The target is a bacterial tRNA-specific adenosine deaminase: MAMADELFYMREALLEARRAADEDEVPVGAVLVKDGAILARAHNRVVQSGDPTAHAEMLAIREGAKKLGAWRLDGCALYVTLEPCAMCAGAAVAARLTRLVFGAHERTTGCCGSVLDLTDAMFLHTVACCGGLMEEECAAPLASYFAKKR

The starting design is a 65-residue minibinder: NKIKEEIKETKREMEEEDRKYEEAMANSGGDSEGEVMRIRIIYKRIMKYLKNKLFSLEYKNYMAQ

Predicted starting complex, target first:
Amino acid sequence: MAMADELFYMREALLEARRAADEDEVPVGAVLVKDGAILARAHNRVVQSGDPTAHAEMLAIREGAKKLGAWRLDGCALYVTLEPCAMCAGAAVAARLTRLVFGAHERTTGCCGSVLDLTDAMFLHTVACCGGLMEEECAAPLASYFAKKR
Amino acid sequence: NKIKEEIKETKREMEEEDRKYEEAMANSGGDSEGEVMRIRIIYKRIMKYLKNKLFSLEYKNYMAQ
């Protein structure tokens, strides 16, 4: 994947994170990519949905599966502004994602390398995962959001 | 430049960790599955950190050009 493409997709995920912030949600955004095109865009909706699983990653995976008419997302790459937690990392493995790229590290709950790494944990499927892309830019909306919460 | 030097240094660190892993696996002699698994987990954790550092440096290098 060319760096210019990586940056384009992460910037699109950042736009979704900003929309979450505008909706008073934790500002995490995600895009699902297949064959050089964005298949799904999503952002965190936990509070407004009353759904603890309504993370950007979960919503993007669900929308992508629906659009493809399949449960397997082979050949898809997920771009997300914050390191996935255990639930979302597990969902990426379950969906058979080819690649996962995250921006900011989540040191306390991140399960794509910080606390542990579910993307490469001796399961039958491994997700090729890289983090730290646009890390400062991805962290900034989160820092702003939590500063307002005191 | 400094970013390119950091990239080279990170790649050298990754090569050194590969050597350490190979040596540790050879020295284990296959004593126990637990020990082999522990060596692999430590190696994967260090390599994950270095790979992400390298990815971030490559991004910064791209933006600087």

The site spans the target's first helix (M3 to R11), strand residues including V101 and C129 to G131, a later helix bearing E137, and loops carrying H105, C112 to M122, G132 and L133. The binder meets it with its second helix, where every mutation below lies. Initially, binder K44 and K48 pair with target D120 and D117, binder N52 hydrogen-bonds to the target backbone at G131, and binder F55, Y59 and Y62 cover a largely hydrophobic surface around target M3, L7 and L133. All structures and effects on binding here are computed estimates, and none has been measured.

The first variant changes E to N at position 58 and M to E at position 63. Its modelled complex with the target is likely tighter than that of the starting design. Position 58 only grazes target M3 with either side chain. Binder M63 brushed target L7 and R11, whereas E63 rests against L7 and forms a salt bridge with R11, despite the like charge of target E137 nearby. Binder S56 also gains a hydrogen bond to the backbone of target G132. The salt bridge is a plausible cause, but the mutations are not tested separately. Both carry forward into the parent sequence, the best design so far, against which each new variant is judged.

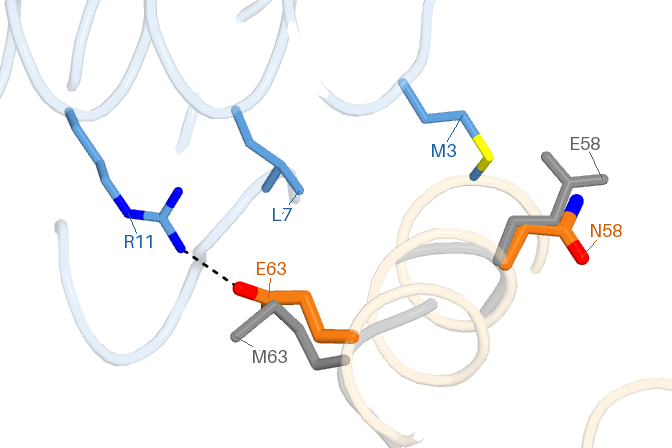
E to N at 58 and M to E at 63, with old side chains gray, new ones orange, and target M3, L7 and R11 blue. Only one of the repeated predictions is pictured each time, with dashes for its possible hydrogen bonds; only those that persist from model to model count as bonds in the text.

If the binder takes on N to G at position 52, its engagement with the target is predicted to be severely impaired. N52 lay against target G131 and hydrogen-bonded to its backbone, and the variant cannot be placed reliably. Glycine removes that side chain and tends to destabilize helices, and either effect could matter.

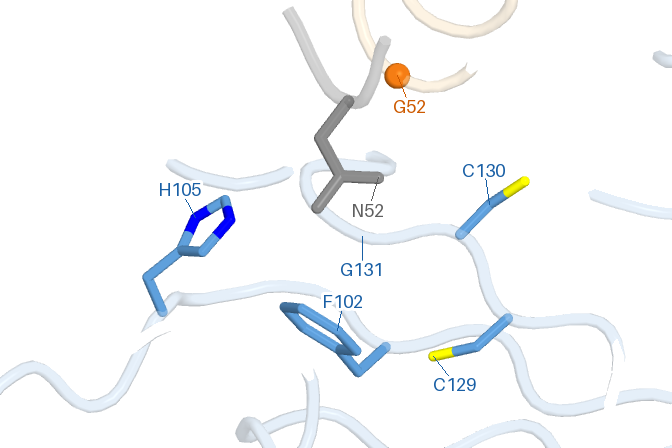
N to G at 52, with target F102, H105 and C129 to G131.

Relative to the parent sequence, a variant with Y to H at position 59 is expected to bind about the same. Both rings touch target M3, L7 and L133 and hydrogen-bond to target E6, so the smaller one appears to be an adequate substitute. The parent keeps Y59.

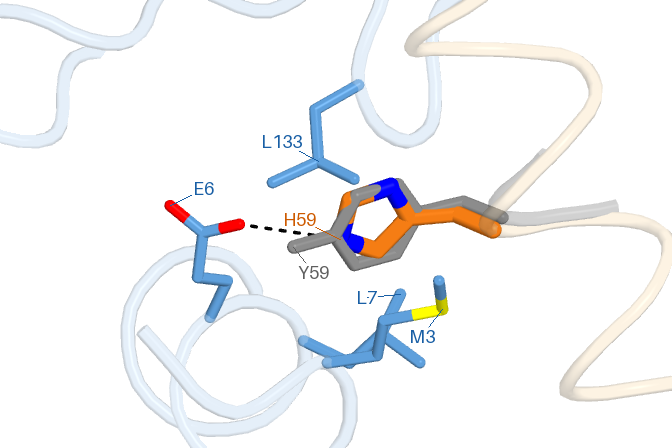
Y to H at 59, with target M3, E6, L7 and L133.

The next variant combines Y to L at position 62 with E to Q at position 63, and its predicted affinity falls sharply. Leucine still reaches target M3 and L7 but loses the tyrosine's contact with A4. Uncharged glutamine gives up the salt bridge and only skims target L7 and R11. Both losses may weaken the hold on the target's first helix, in unknown proportion.

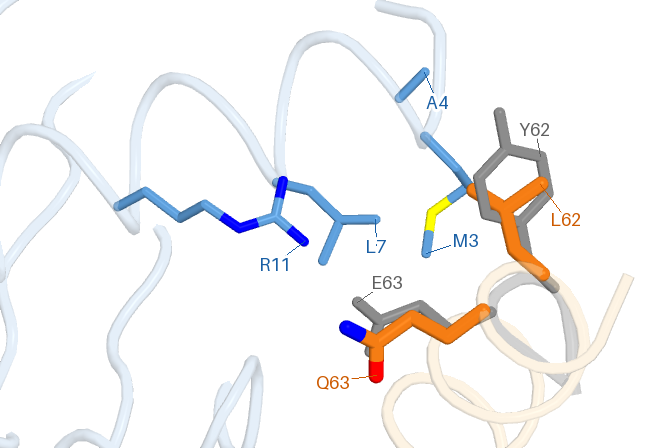
Y to L at 62 and E to Q at 63, with target M3, A4, L7 and R11.

Changing Y to R at position 59 is predicted to be unfavorable for binding. Arginine keeps the contacts with target M3, L7 and L133, adds M134, and trades the hydrogen bond to E6 for a salt bridge with E137. However, binder F55 loses touch with target G131, and binder S56 with G132. The long side chain may unsettle the neighboring helical turn by more than its salt bridge repays.

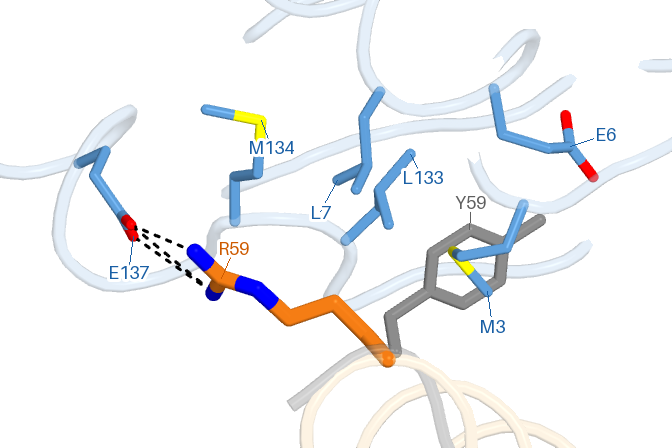
Y to R at 59, with target M3, E6, L7, L133, M134 and E137.

With S to L at position 56, the modelled complex is likely about as tight as the parent's. Leucine still lies against target G132 but cannot hydrogen-bond to its backbone. The binder shifts, gaining contacts such as binder I41 with target M122 and losing others, including the bond from binder R45 to the backbone of target V115. These changes may roughly cancel, and S56 stays.

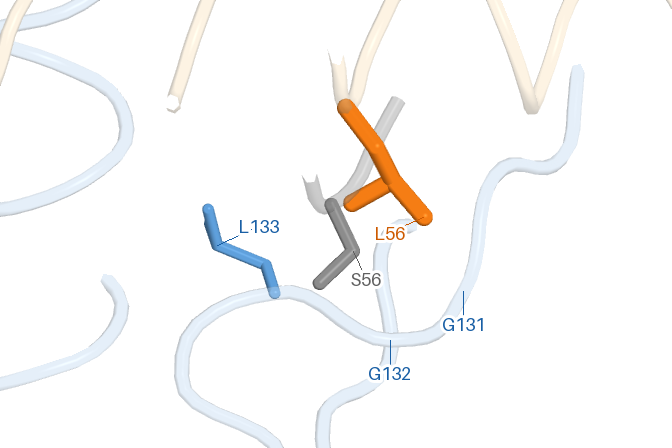
S to L at 56, with target G131, G132 and L133.

When N to S at position 52 accompanies S to T at position 56, engagement is expected to be greatly impaired. Binder S52 retains the hydrogen bond to target G131 but no longer fits closely against it. Binder T56 loses the bond to target G132 and makes only glancing contact there. A poorer fit along these two glycines may be responsible, though neither mutation can be singled out.

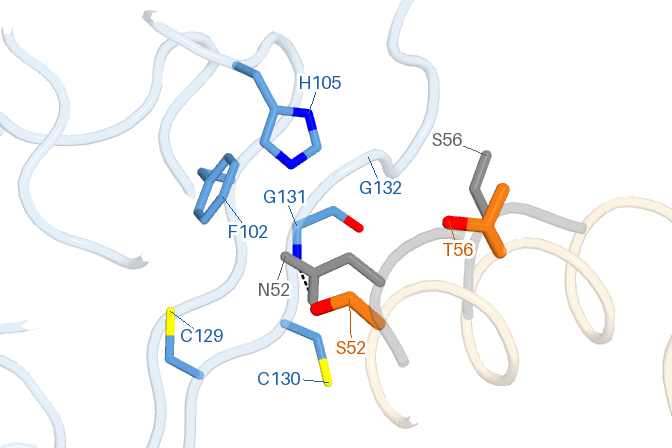
N to S at 52 and S to T at 56, with target F102, H105 and C129 to G132.

A binder with Y to M at position 62 is predicted to bind worse than the parent. Like leucine before it, methionine touches target M3 and L7 but misses A4. This time the mutation stands alone, which suggests that the broad aromatic ring covers this helical surface better than an aliphatic chain does.

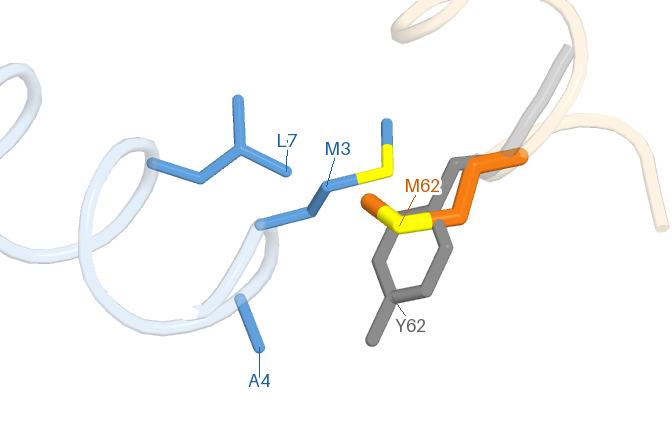
Y to M at 62, with target M3, A4 and L7.

Modifying the binder by N to D at position 52 raises its predicted affinity. Aspartate has nearly the shape of asparagine and preserves the fit and hydrogen bond at target G131. It also touches and hydrogen-bonds to target H105, a natural partner for a carboxylate. This addition seems to outweigh the lost salt bridge between binder K48 and target D117. D52 joins the parent sequence.

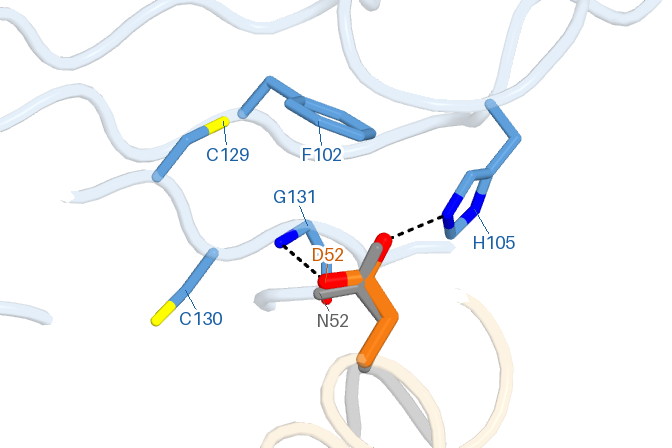
N to D at 52, with target F102, H105 and C129 to G131.

The mutation K to Y at position 48 is computed to be strongly unfavorable. The lysine lay along target G113 and hydrogen-bonded to the backbone of target C129, while the variant finds no dependable binding position. A wide, rigid ring may not fit where a slender chain reaches the target backbone.

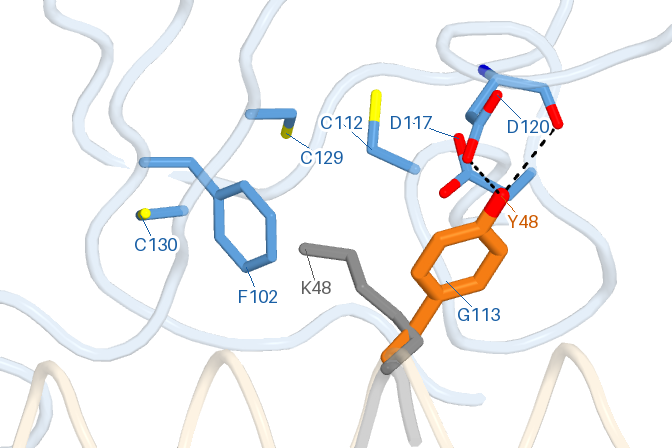
K to Y at 48, with target F102, C112, G113, D117, D120, C129 and C130.

With D to L at position 52 and F to E at position 55, the complex is expected to be much looser, and its arrangement is uncertain. Leucine cannot make the aspartate's hydrogen bonds to target H105 and G131. Glutamate brings a charge where phenylalanine covered target V101, C130 and L133. Either mismatch could be enough.

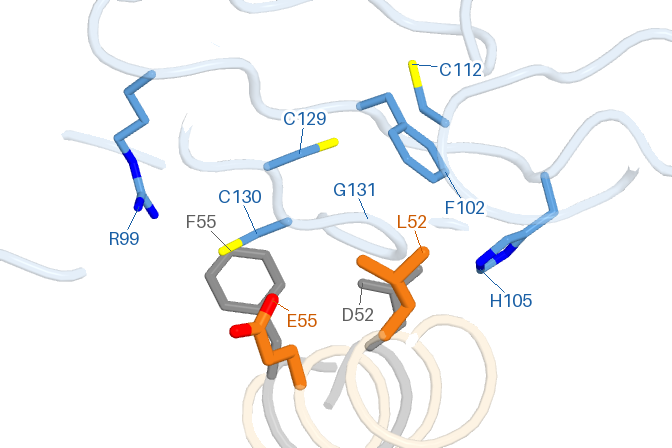
D to L at 52 and F to E at 55, with target R99, F102, H105, C112 and C129 to G131.

If the binder takes on Y to A at position 59, its engagement is predicted to be enhanced. The tyrosine touched target M3, L7 and L133, and alanine keeps only M3, which binder F55 now reaches too. The contacts alone do not explain the gain. Alanine favors helices and may let its neighbors settle more closely, a reading compatible with histidine being neutral and the long arginine costly. A59 enters the parent sequence.

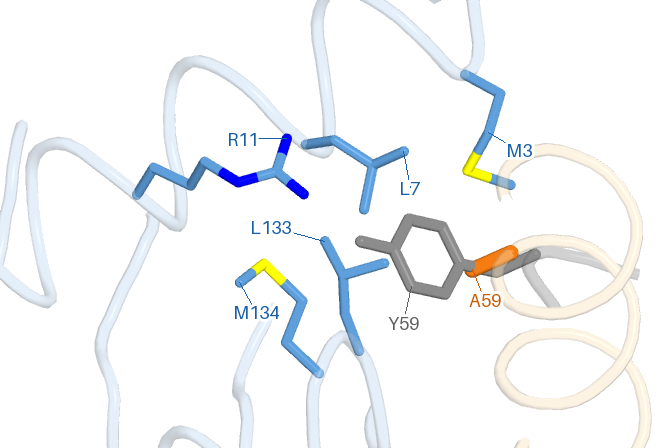
Y to A at 59, with target M3, L7, R11, L133 and M134.

Compared with this parent, a variant with F to M at position 55 is expected to bind about equally well. Methionine holds on to target C130 and L133 but lets go of M3 and V101. Hydrophobic cover of the former pair may be what matters most. The parent retains F55.

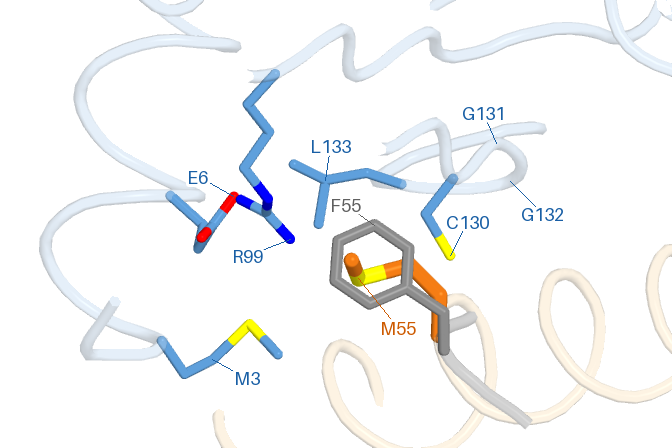
F to M at 55, with target M3, E6, R99 and C130 to L133.

After K to I at position 48, predicted affinity falls. In the current parent, the lysine rests on target G113 and hydrogen-bonds to the backbone of C112. Isoleucine does neither and instead puts a nonpolar group against target D117, although binder K51 gains a bond to the backbone of target C129. Together with the tyrosine result, this suggests that the position needs a flexible hydrogen-bond donor.

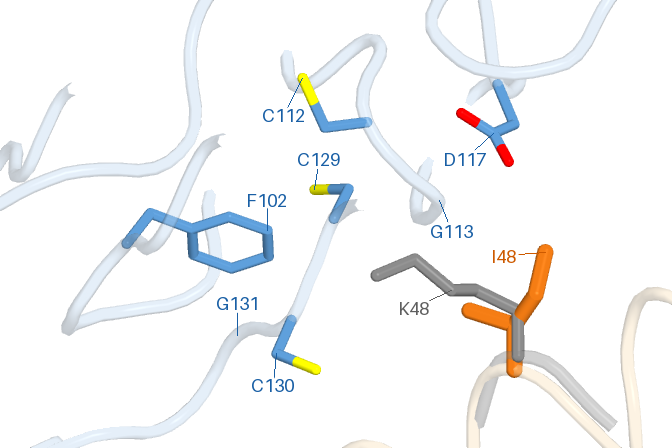
K to I at 48, with target F102, C112, G113, D117 and C129 to G131.

Combining D to K at position 52 with F to I at position 55 is predicted to be highly unfavorable, and no convincing complex emerges. Lysine puts a longer, oppositely charged chain where aspartate bonded to target H105 and G131. Branched isoleucine may cover target C130 and L133 less well than phenylalanine. Their separate effects remain unknown.

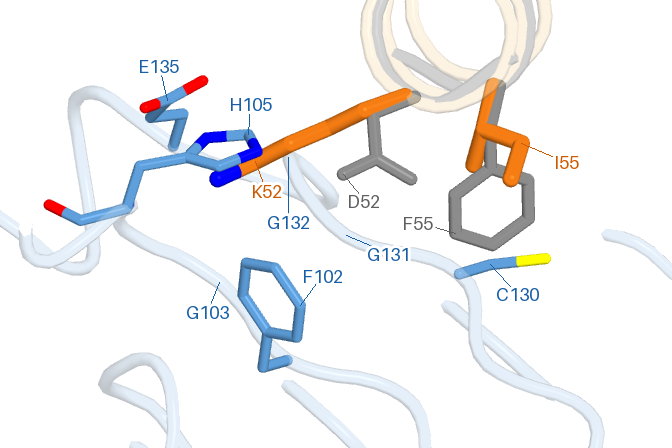
D to K at 52 and F to I at 55, overlaid on the parent's pose, with target F102, G103, H105, C130 to G132 and E135.

With M to F at position 37, the modelled complex is likely no different in strength. The methionine only brushed target M122, and phenylalanine makes no consistent contact, so this position appears peripheral. M37 is kept.

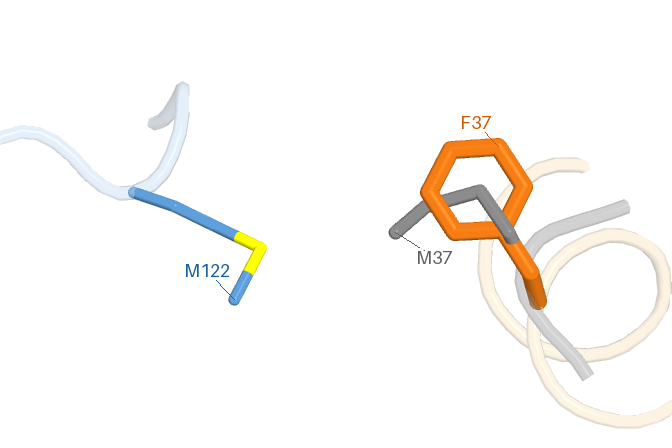
M to F at 37, with target M122.

The best design overall carries N to D at 52, E to N at 58, Y to A at 59 and M to E at 63. It has a confidently modelled interface and is predicted to bind far better than the start.

Its sequence is: NKIKEEIKETKREMEEEDRKYEEAMANSGGDSEGEVMRIRIIYKRIMKYLKDKLFSLNAKNYEAQ

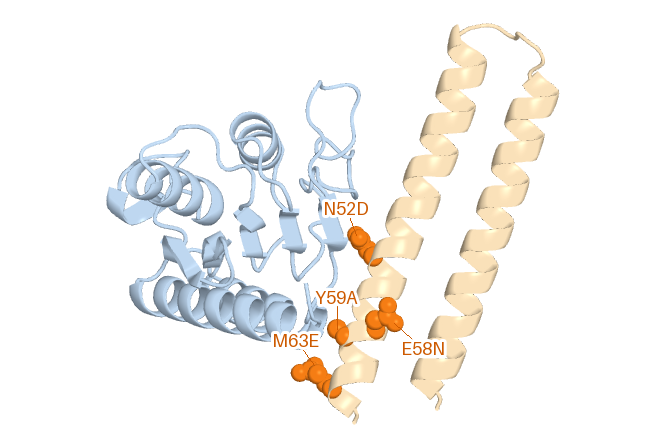
The final complex, with the target pale blue, the binder pale orange and the side chains that differ from the start as orange spheres.

For this target, the predictions favor a helix with polar anchors followed by hydrophobic cover. Binder position 48 does best with lysine reaching the target backbone near C112 and G113, and position 52 with aspartate bridging target H105 and G131. Position 55 suits phenylalanine or methionine over target C130 and L133, position 59 a small alanine, and position 62 tyrosine across target M3, A4 and L7. Glutamate at 63, facing target R11, also appears useful, though it is never changed alone. Binder K44, R45 and K60 add polar contacts whose value is untested, while position 56 accepts serine or leucine. The predictions argue against tyrosine or isoleucine at 48, glycine at 52, arginine at 59 and aliphatic replacements at 62, and against giving up the aspartate at 52 and the phenylalanine at 55 together.